Our target is a gamma-butyrobetaine hydroxylase-like N-terminal domain-containing protein from Roseobacteraceae.

Here is its sequence: MIDCLSATPDCRALIVEWKDGATSQLPAAMLRREARDAYSTRARIDHGEIKVADGLTITNLVQVGAAGVNVHFSDGHDRAVYPFVYLRELSDQYGNQLTTAAPQQRAG

And here is the starting antibody Fv, numbered sequentially along each chain: VH: QVQLVQSGAEVKKPGASVKVSCKASGYTFTDYGIHWVRQAPGQGLEWMGNIYIGPGQINYAEKFKNRVTMTRDTSISTAYMELSRLRSDDTAVYYCARLDPRTGDSYWGQGTLVTVSS VL: DIVMTQSPLSLPVTPGEPASISCRSSQNLVGLVNDKLLEWYLQKPGQSPQLLIYKRSKRASGVPDRFSGSGSGTDFTLKISRVEAEDVGVYYCFQSSITSSTFGQGTKVEIK

The two are predicted to dock like this:
């Protein structure tokens, strides 16, 4: 499903290289807001949203089983786990913006 | 065009500190990290650490983490590396570099010779 | 920190002949999440390092196709199919990750 997971040069986004040849770029801030771990779920219950620090970065990537990744963030949150199928969902929703929405050169 | 211009050569005594600057131009400074690499005379390249400029996140090589401080000033597009408690074996050329191993971007400063002698 | 070990450390060559440099990492560099990005650099005499190969096998812009990289797991190889006089210098393998990066010791290539 995935060939490689890495971070952008400024660590502000996750780069997903898919086996079908596509590449997605998922902002760290979006990943943090969309985290599904118990601590993030509790934060949404308690505060209605996940507050994301300005300039949030990815500080580590750790594989979880055969089909997931644990993403660590510069705010100290290290509990977020993303199944690869969930990364595909997020990619379909958010990761296409660089390839489809460029104002000058790309109509969509 | 991407350029990294470093401060000039320095001579220091053992026990002192040195701060090397690296001024970036030709790109958006905050979008990238800056790496620091040194090379003692006749020796190989040695990675010292990096700083992701926008967020200010820093990673130090274990060998240097107790003596090195990496900083930046985004208002003048400049990164800094400070090495303290200098020893004679810290004599080296110190490079800053903007490296992107995914895309193959590799831009190096001209190097700064730091000489540590009594 | 990952240790990168190069072999040989000195490589005298005759122009027109092939050359091969090995690099071994202390940890697996190939995987979905832990795909440490392996590079090869050349430092010509009196110059800053220049990138030859990134992502284990991709040539950097302007690098001649006589240079090729290969390998997986912990074992990586840089090959020069026909050495030219301008290829003299020290070759380094380099791995990078979000948290750390490491150079190999270097392999000095010189005309014999």
């Amino acid at each position: 499903m995935i060939d490689c997971l890495s971070a952008t040069p400024d660590c502000r986004a996750l780069i997903v290289e898919w086996k079908d040849g596509a590449t997605s770029q998922l902002p760290a801030a979006m990943l943090r807001r969309e985290a599904r771990d118990a601590y993030s779920t509790r934060a949404r219950i308690d505060h209605g949203e996940i507050k994301v620090a300005d300039g949030l970065t990815i500080t580590n990537l750790v594989q979880v089983g055969a089909a997931g990744v644990n993403v660590h963030f510069s705010d100290g949150h290290d509990r977020a786990v993303y199944p690869f199928v969930y990364l595909r969902e997020l990619s379909d929703q958010y990761g296409n913006q660089l390839t489809t929405a460029a104002p000058q050169q790309r109509a969509g | 065009q991407v350029q990294l211009v470093q401060s000039g050569a320095e001579v220091k005594k053992p026990g002192a500190s040195v701060k090397v600057s690296c001024k970036a131009s030709g790109y958006t400074f905050t979008d990238y990290g800056i790496h620091w690499v040194r090379q003692a005379p006749g020796q190989g390249l040695e990675w010292m650490g990096n700083i992701y400029i926008g967020p200010g996140q820093i990673n130090y090589a274990e060998k240097f983490k107790n003596r090195v401080t990496m900083t930046r000033d985004t208002s003048i597009s400049t990164a800094y590396m400070e090495l303290s408690r200098l020893r004679s074996d810290d004599t080296a050329v110190y490079y800053c570099a903007r490296l992107d191993p995914r895309t193959g971007d590799s831009y190096w400063g001209q190097g700064t010779l730091v000489t540590v002698s009594s | 920190d990952i240790v990168m070990t190069q072999s040989p450390l000195s490589l005298p060559v005759t122009p027109g002949e092939p050359a091969s440099i090995s690099c071994r990492s202390s940890q697996n560099l190939v995987g979905l999440v832990n795909d440490k990005l392996l590079e090869w650099y050349l430092q010509k005499p009196g110059q800053s390092p220049q990138l030859l190969i990134y992502k284990r096998s991709k040539r950097a812009s302007g690098v001649p196709d006589r240079f090729s990289g290969s390998g997986s797991g912990t074992d990586f190889t840089l090959k020069i199919s026909r050495v030219e006089a301008e290829d003299v210098g020290v070759y380094y393998c380099f791995q990078s990750s979000i948290t750390s990066s490491t150079f190999g010791q270097g392999t000095k290539v010189e005309i014999k």

The structures and binding effects you will hear about are all computed, not observed.

We begin with VH P55I/R102A, which is predicted to be very detrimental to binding. In the parent, VH P55 in CDR-H2 rests on target T57, and VH R102 in CDR-H3 lies against target I15. The mutant has no reliable pose, and we cannot divide the blame between its two mutations.

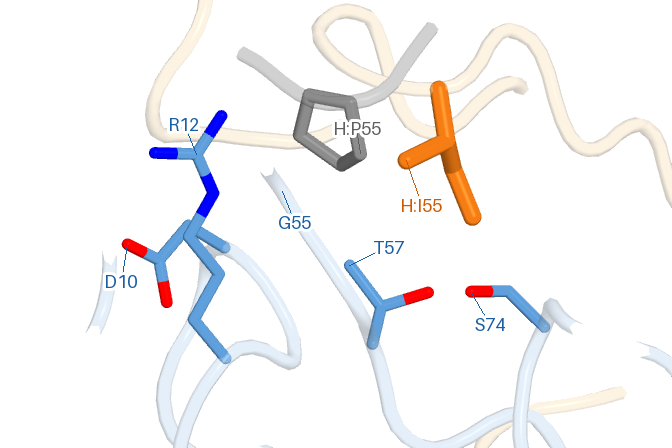
VH P55I near target D10, R12 and T57, with the old side chain gray, the new one orange and target residues blue. Each close-up shows one of several predicted models, with close polar atoms joined by dashes; the text follows the consensus of the predictions, so the two can differ.

With VH P55I alone, the target is expected to find a far looser partner, again without a trustworthy pose. So this mutation is enough to do the damage. Isoleucine is still hydrophobic, which suggests that proline's compact ring or its hold on the backbone matters beside target T57.

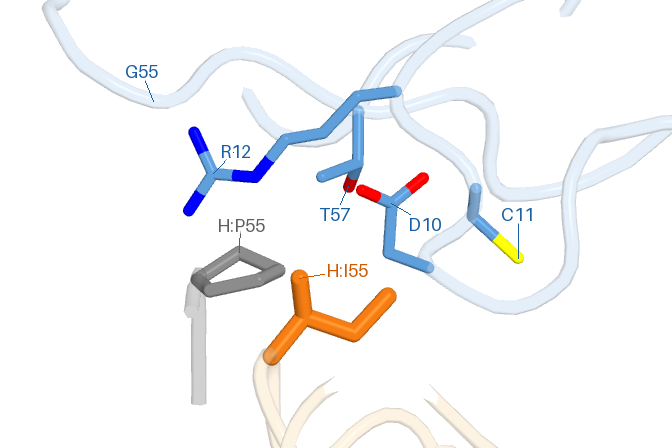
VH P55I with target D10, C11, R12 and T57.

Under VH Y32K, predicted affinity drops steeply. This CDR-H1 tyrosine packs against target P9, and aromatic rings make good partners for proline. A flexible, charged lysine probably cannot offer that surface, though we have no dependable pose to check.

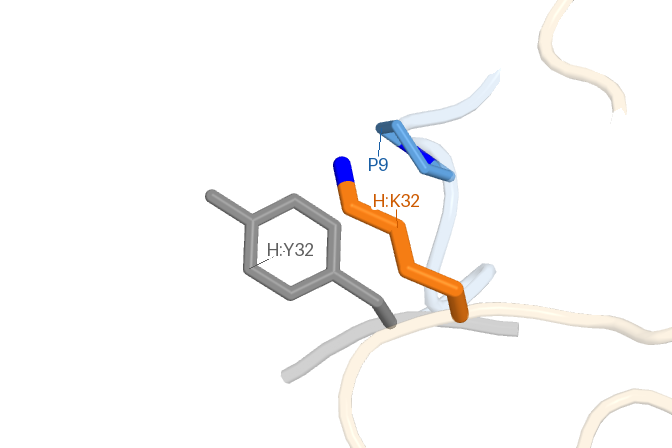
VH Y32K beside target P9.

For VH G54N, the computed interface is much poorer than the parent's. The CDR-H2 glycine only grazes target R12, and the mutant cannot be placed with confidence. So slight a contact hardly explains the loss; perhaps the loop needs glycine's backbone freedom.

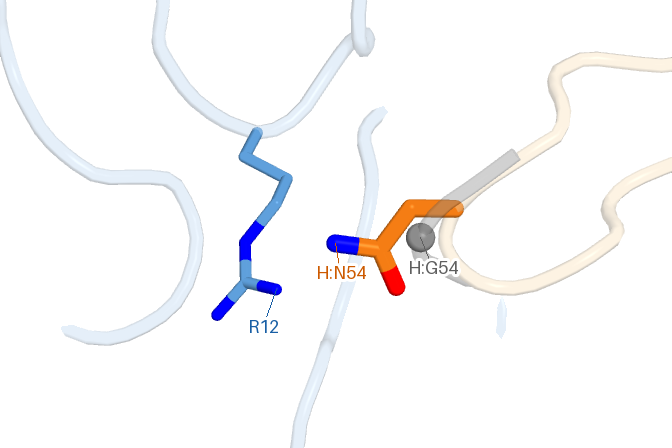
VH G54N beside target R12.

When we introduce VH Y52D, modelled binding is greatly weakened. The CDR-H2 tyrosine covers target P9, D10 and C11. No convincing pose emerges, but aspartate would plausibly give up that packing and bring a negative charge toward target D10.

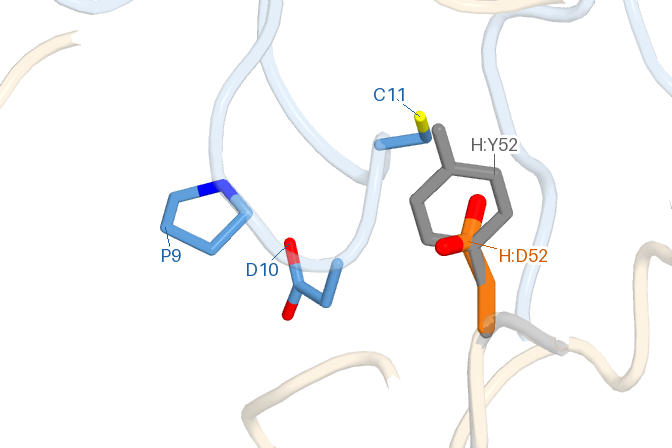
VH Y52D, overlaid on the parent's pose, with target P9, D10 and C11.

VH D31G is predicted to benefit binding. The CDR-H1 aspartate sits close to the like charge of target D10, whereas glycine just brushes target P9 and D10. Elsewhere, VL K36 gains packing on target C4, and VL V33 loses target Q63. Relief of repulsion may contribute in this setting. This mutant becomes the parent.

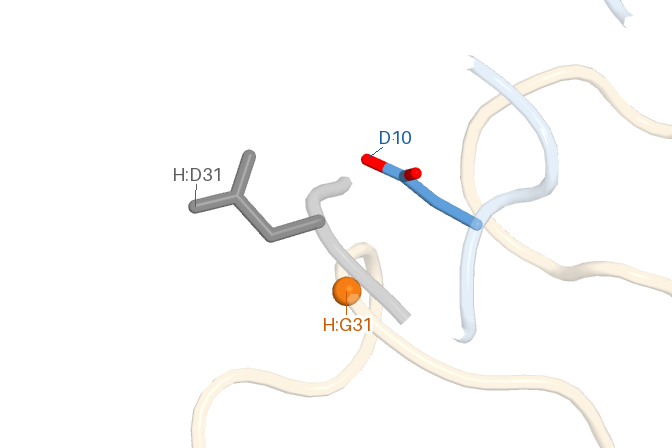
VH D31G beside target D10.

Put in VH G31M, and the target is expected to find a looser partner. Methionine makes no more of target P9 and D10 than glycine does, so its bulk seems to buy nothing. The VL contacts also revert, with V33 regaining target Q63 and K36 leaving target C4. We keep glycine.

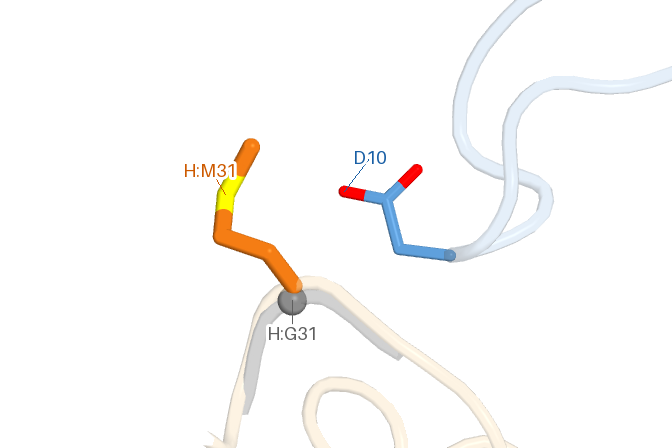
VH G31M beside target D10.

Under VH Y32D/P55R, computed affinity falls sharply, and there is no reliable pose. The pair replaces the rings on target P9 and T57 with charged side chains. Both positions have already proved sensitive, so either mutation could be responsible.

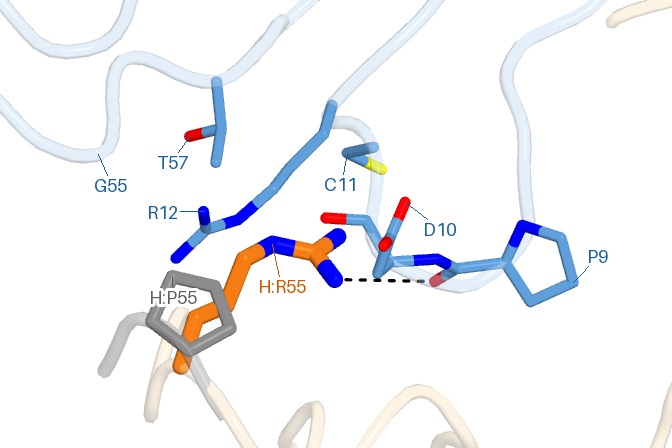
VH P55R with target P9, D10, C11, R12 and T57.

With VH D100E and VL D35Y together, the predicted interface is far better than the parent's. In CDR-H3, VH D100 hardly reaches target P9, while glutamate, one methylene longer, packs against it. VH Q57 gains a hydrogen bond to the backbone of target I58, and VH R102 now packs on target E17. In CDR-L1, VL position 35 makes no consistent target contact with either side chain. We cannot assign the gain to one mutation, and both go into the new parent.

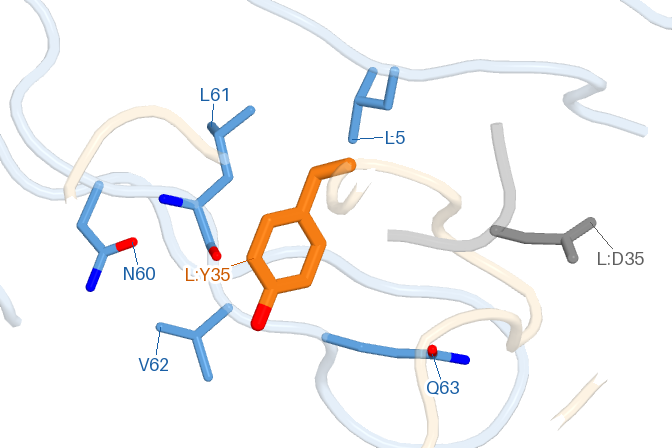
VL D35Y with target L5, L61 and Q63, the parent overlaid on the mutant's pose.

When VH R102K is introduced, predicted binding is much weaker. Arginine packs on target I15 and E17; lysine keeps I15 but trades E17 for S6. Over in CDR-H2, VH Q57 loses its hydrogen bonds to target T57 and I58. The charge is conserved, so arginine's reach and flat guanidinium group are probably what count.

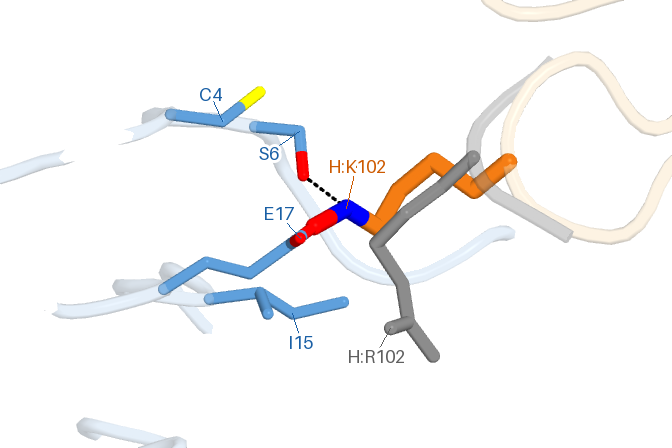
VH R102K with target C4, S6, I15 and E17.

VL L32N is predicted to be beneficial. In the parent, this CDR-L1 leucine packs on target F84, and its backbone hydrogen-bonds to target Q63. With asparagine, the backbone bonds to target K19 instead. Now look at the neighbors: VL V33 picks up target I2, and VL N34 forms backbone-to-backbone hydrogen bonds with target D3 and L5. The loop appears to resettle along that strand, which could more than repay the lost leucine contact. We carry this mutation forward.

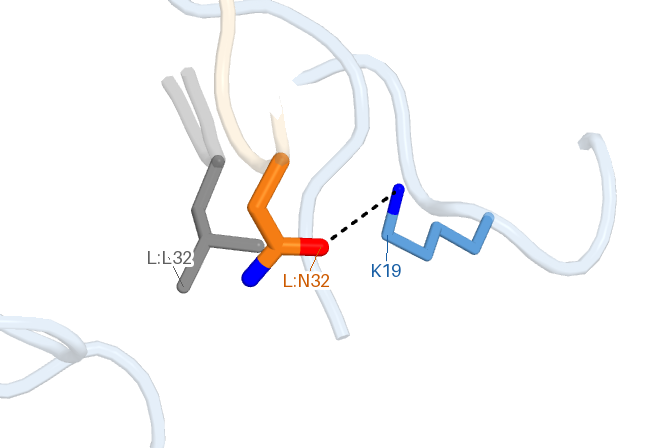
VL L32N with target K19, the parent overlaid on the mutant's pose.

Given VH P55E, the target is expected to find a much looser partner. Glutamate still packs on target T57, but the pose shifts. VH G31 gains a backbone hydrogen bond with target D10, while VH Q57 loses its bonds to target T57 and I58. Touching T57 is evidently not enough; proline may hold the loop so that VH Q57 can make those bonds.

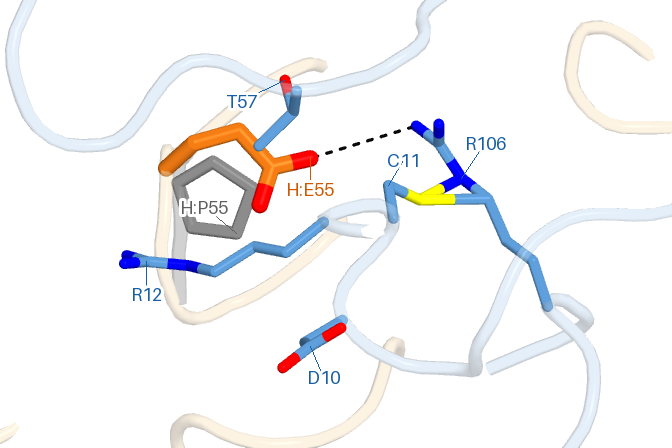
VH P55E with target D10, C11, R12 and T57.

Under VL Y35P, modelled affinity moves far downward. In the current parent, this tyrosine is well engaged, packing on target L5, L61, Q63 and V69 and hydrogen-bonding to the backbone of target G68. Proline only skims L5 and L61. VL N32 loses target K19, VL V33 trades target I2 for Q63, and VH Q57 loses target I58. A new salt bridge from VH R102 to target E17 does not compensate. This largely hydrophobic patch seems to want a big ring, and proline may also distort the loop.

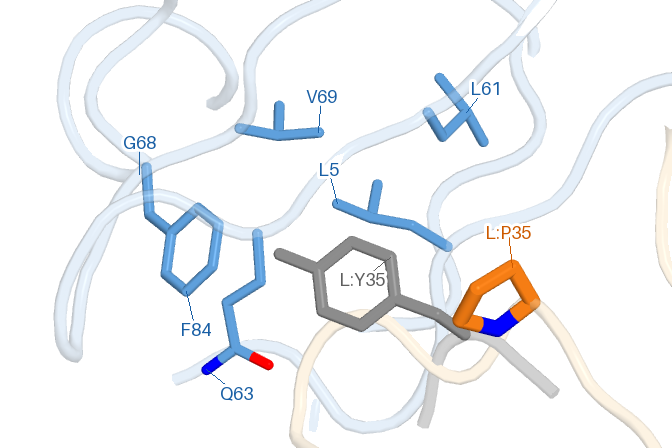
VL Y35P with target L5, L61, Q63, G68 and V69.

For the reversion VH G31D, the computed interface is about as good as the parent's. Aspartate again brings its charge near target D10, but it also makes a backbone-to-backbone hydrogen bond with that residue, and the two effects may cancel. Glycine's earlier advantage apparently depends on the rest of the binder. The parent stays.

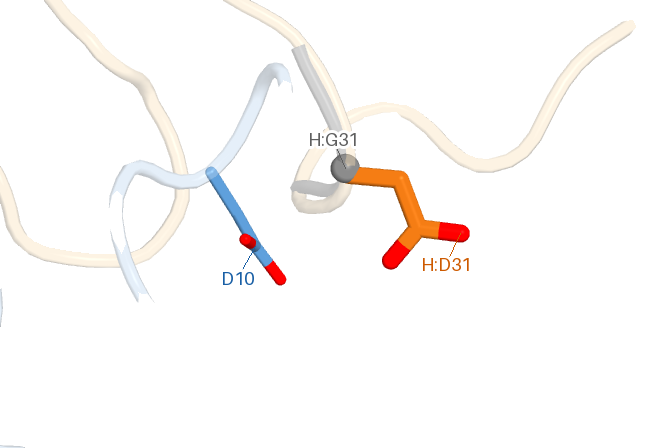
VH G31D beside target D10.

When we introduce VH T28L, predicted binding is essentially unchanged. Neither side chain at this CDR-H1 position keeps a lasting contact with the target. VH G31 gains a backbone hydrogen bond with target D10, and VL Y35 loses its bond to target G68. We leave threonine in place.

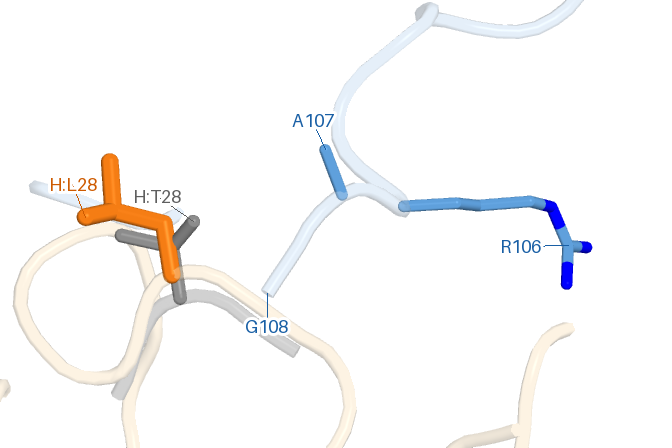
VH T28L with target R106, A107 and G108.

That leaves as our best design the one carrying VH D31G/D100E and VL L32N/D35Y, which has a confidently modelled interface and is predicted to bind far better than the starting Fv.

Here is its sequence: VH: QVQLVQSGAEVKKPGASVKVSCKASGYTFTGYGIHWVRQAPGQGLEWMGNIYIGPGQINYAEKFKNRVTMTRDTSISTAYMELSRLRSDDTAVYYCARLEPRTGDSYWGQGTLVTVSS VL: DIVMTQSPLSLPVTPGEPASISCRSSQNLVGNVNYKLLEWYLQKPGQSPQLLIYKRSKRASGVPDRFSGSGSGTDFTLKISRVEAEDVGVYYCFQSSITSSTFGQGTKVEIK

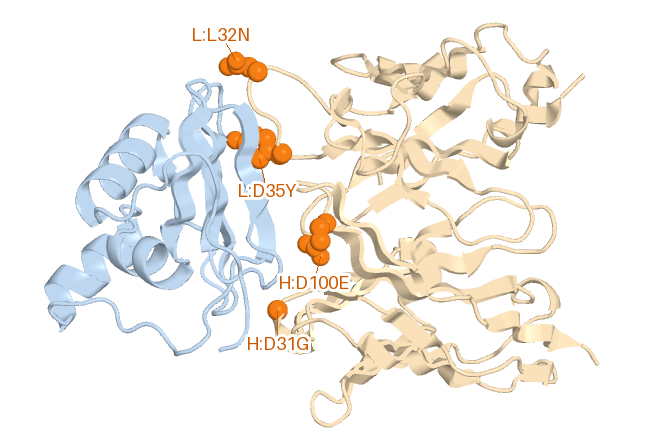
The final complex, with the target pale blue, the binder pale orange and side chains that differ from the start as orange spheres.

So what does this target want? Along its P9 to C11 loop, the predictions favor aromatic rings at VH 32 and 52, with VH E100 also packing on target P9. They favor glycine at VH 54 and proline at VH 55, next to a VH Q57 that hydrogen-bonds to target T57 and I58. Against target I15 and E17, they prefer arginine to lysine at VH 102.

On the VL side, they favor asparagine over leucine at 32, with V33 on target I2, L5 and F84, the N34 backbone paired with target D3 and L5, and a large aromatic at 35 over target L5, L61 and V69. The VL K55 salt bridge to target E17 and the packing of VL I98 on target A7, T59 and L61 appear in both the starting and final designs, though neither position is varied here.

The predictions argue against swapping the VH contact rings for charged residues, disturbing VH G54 or P55, and putting proline at VL 35. Extra hydrophobic bulk is expected to gain nothing at VH 28 and to cost binding at VH 31, where glycine does at least as well as anything we have seen.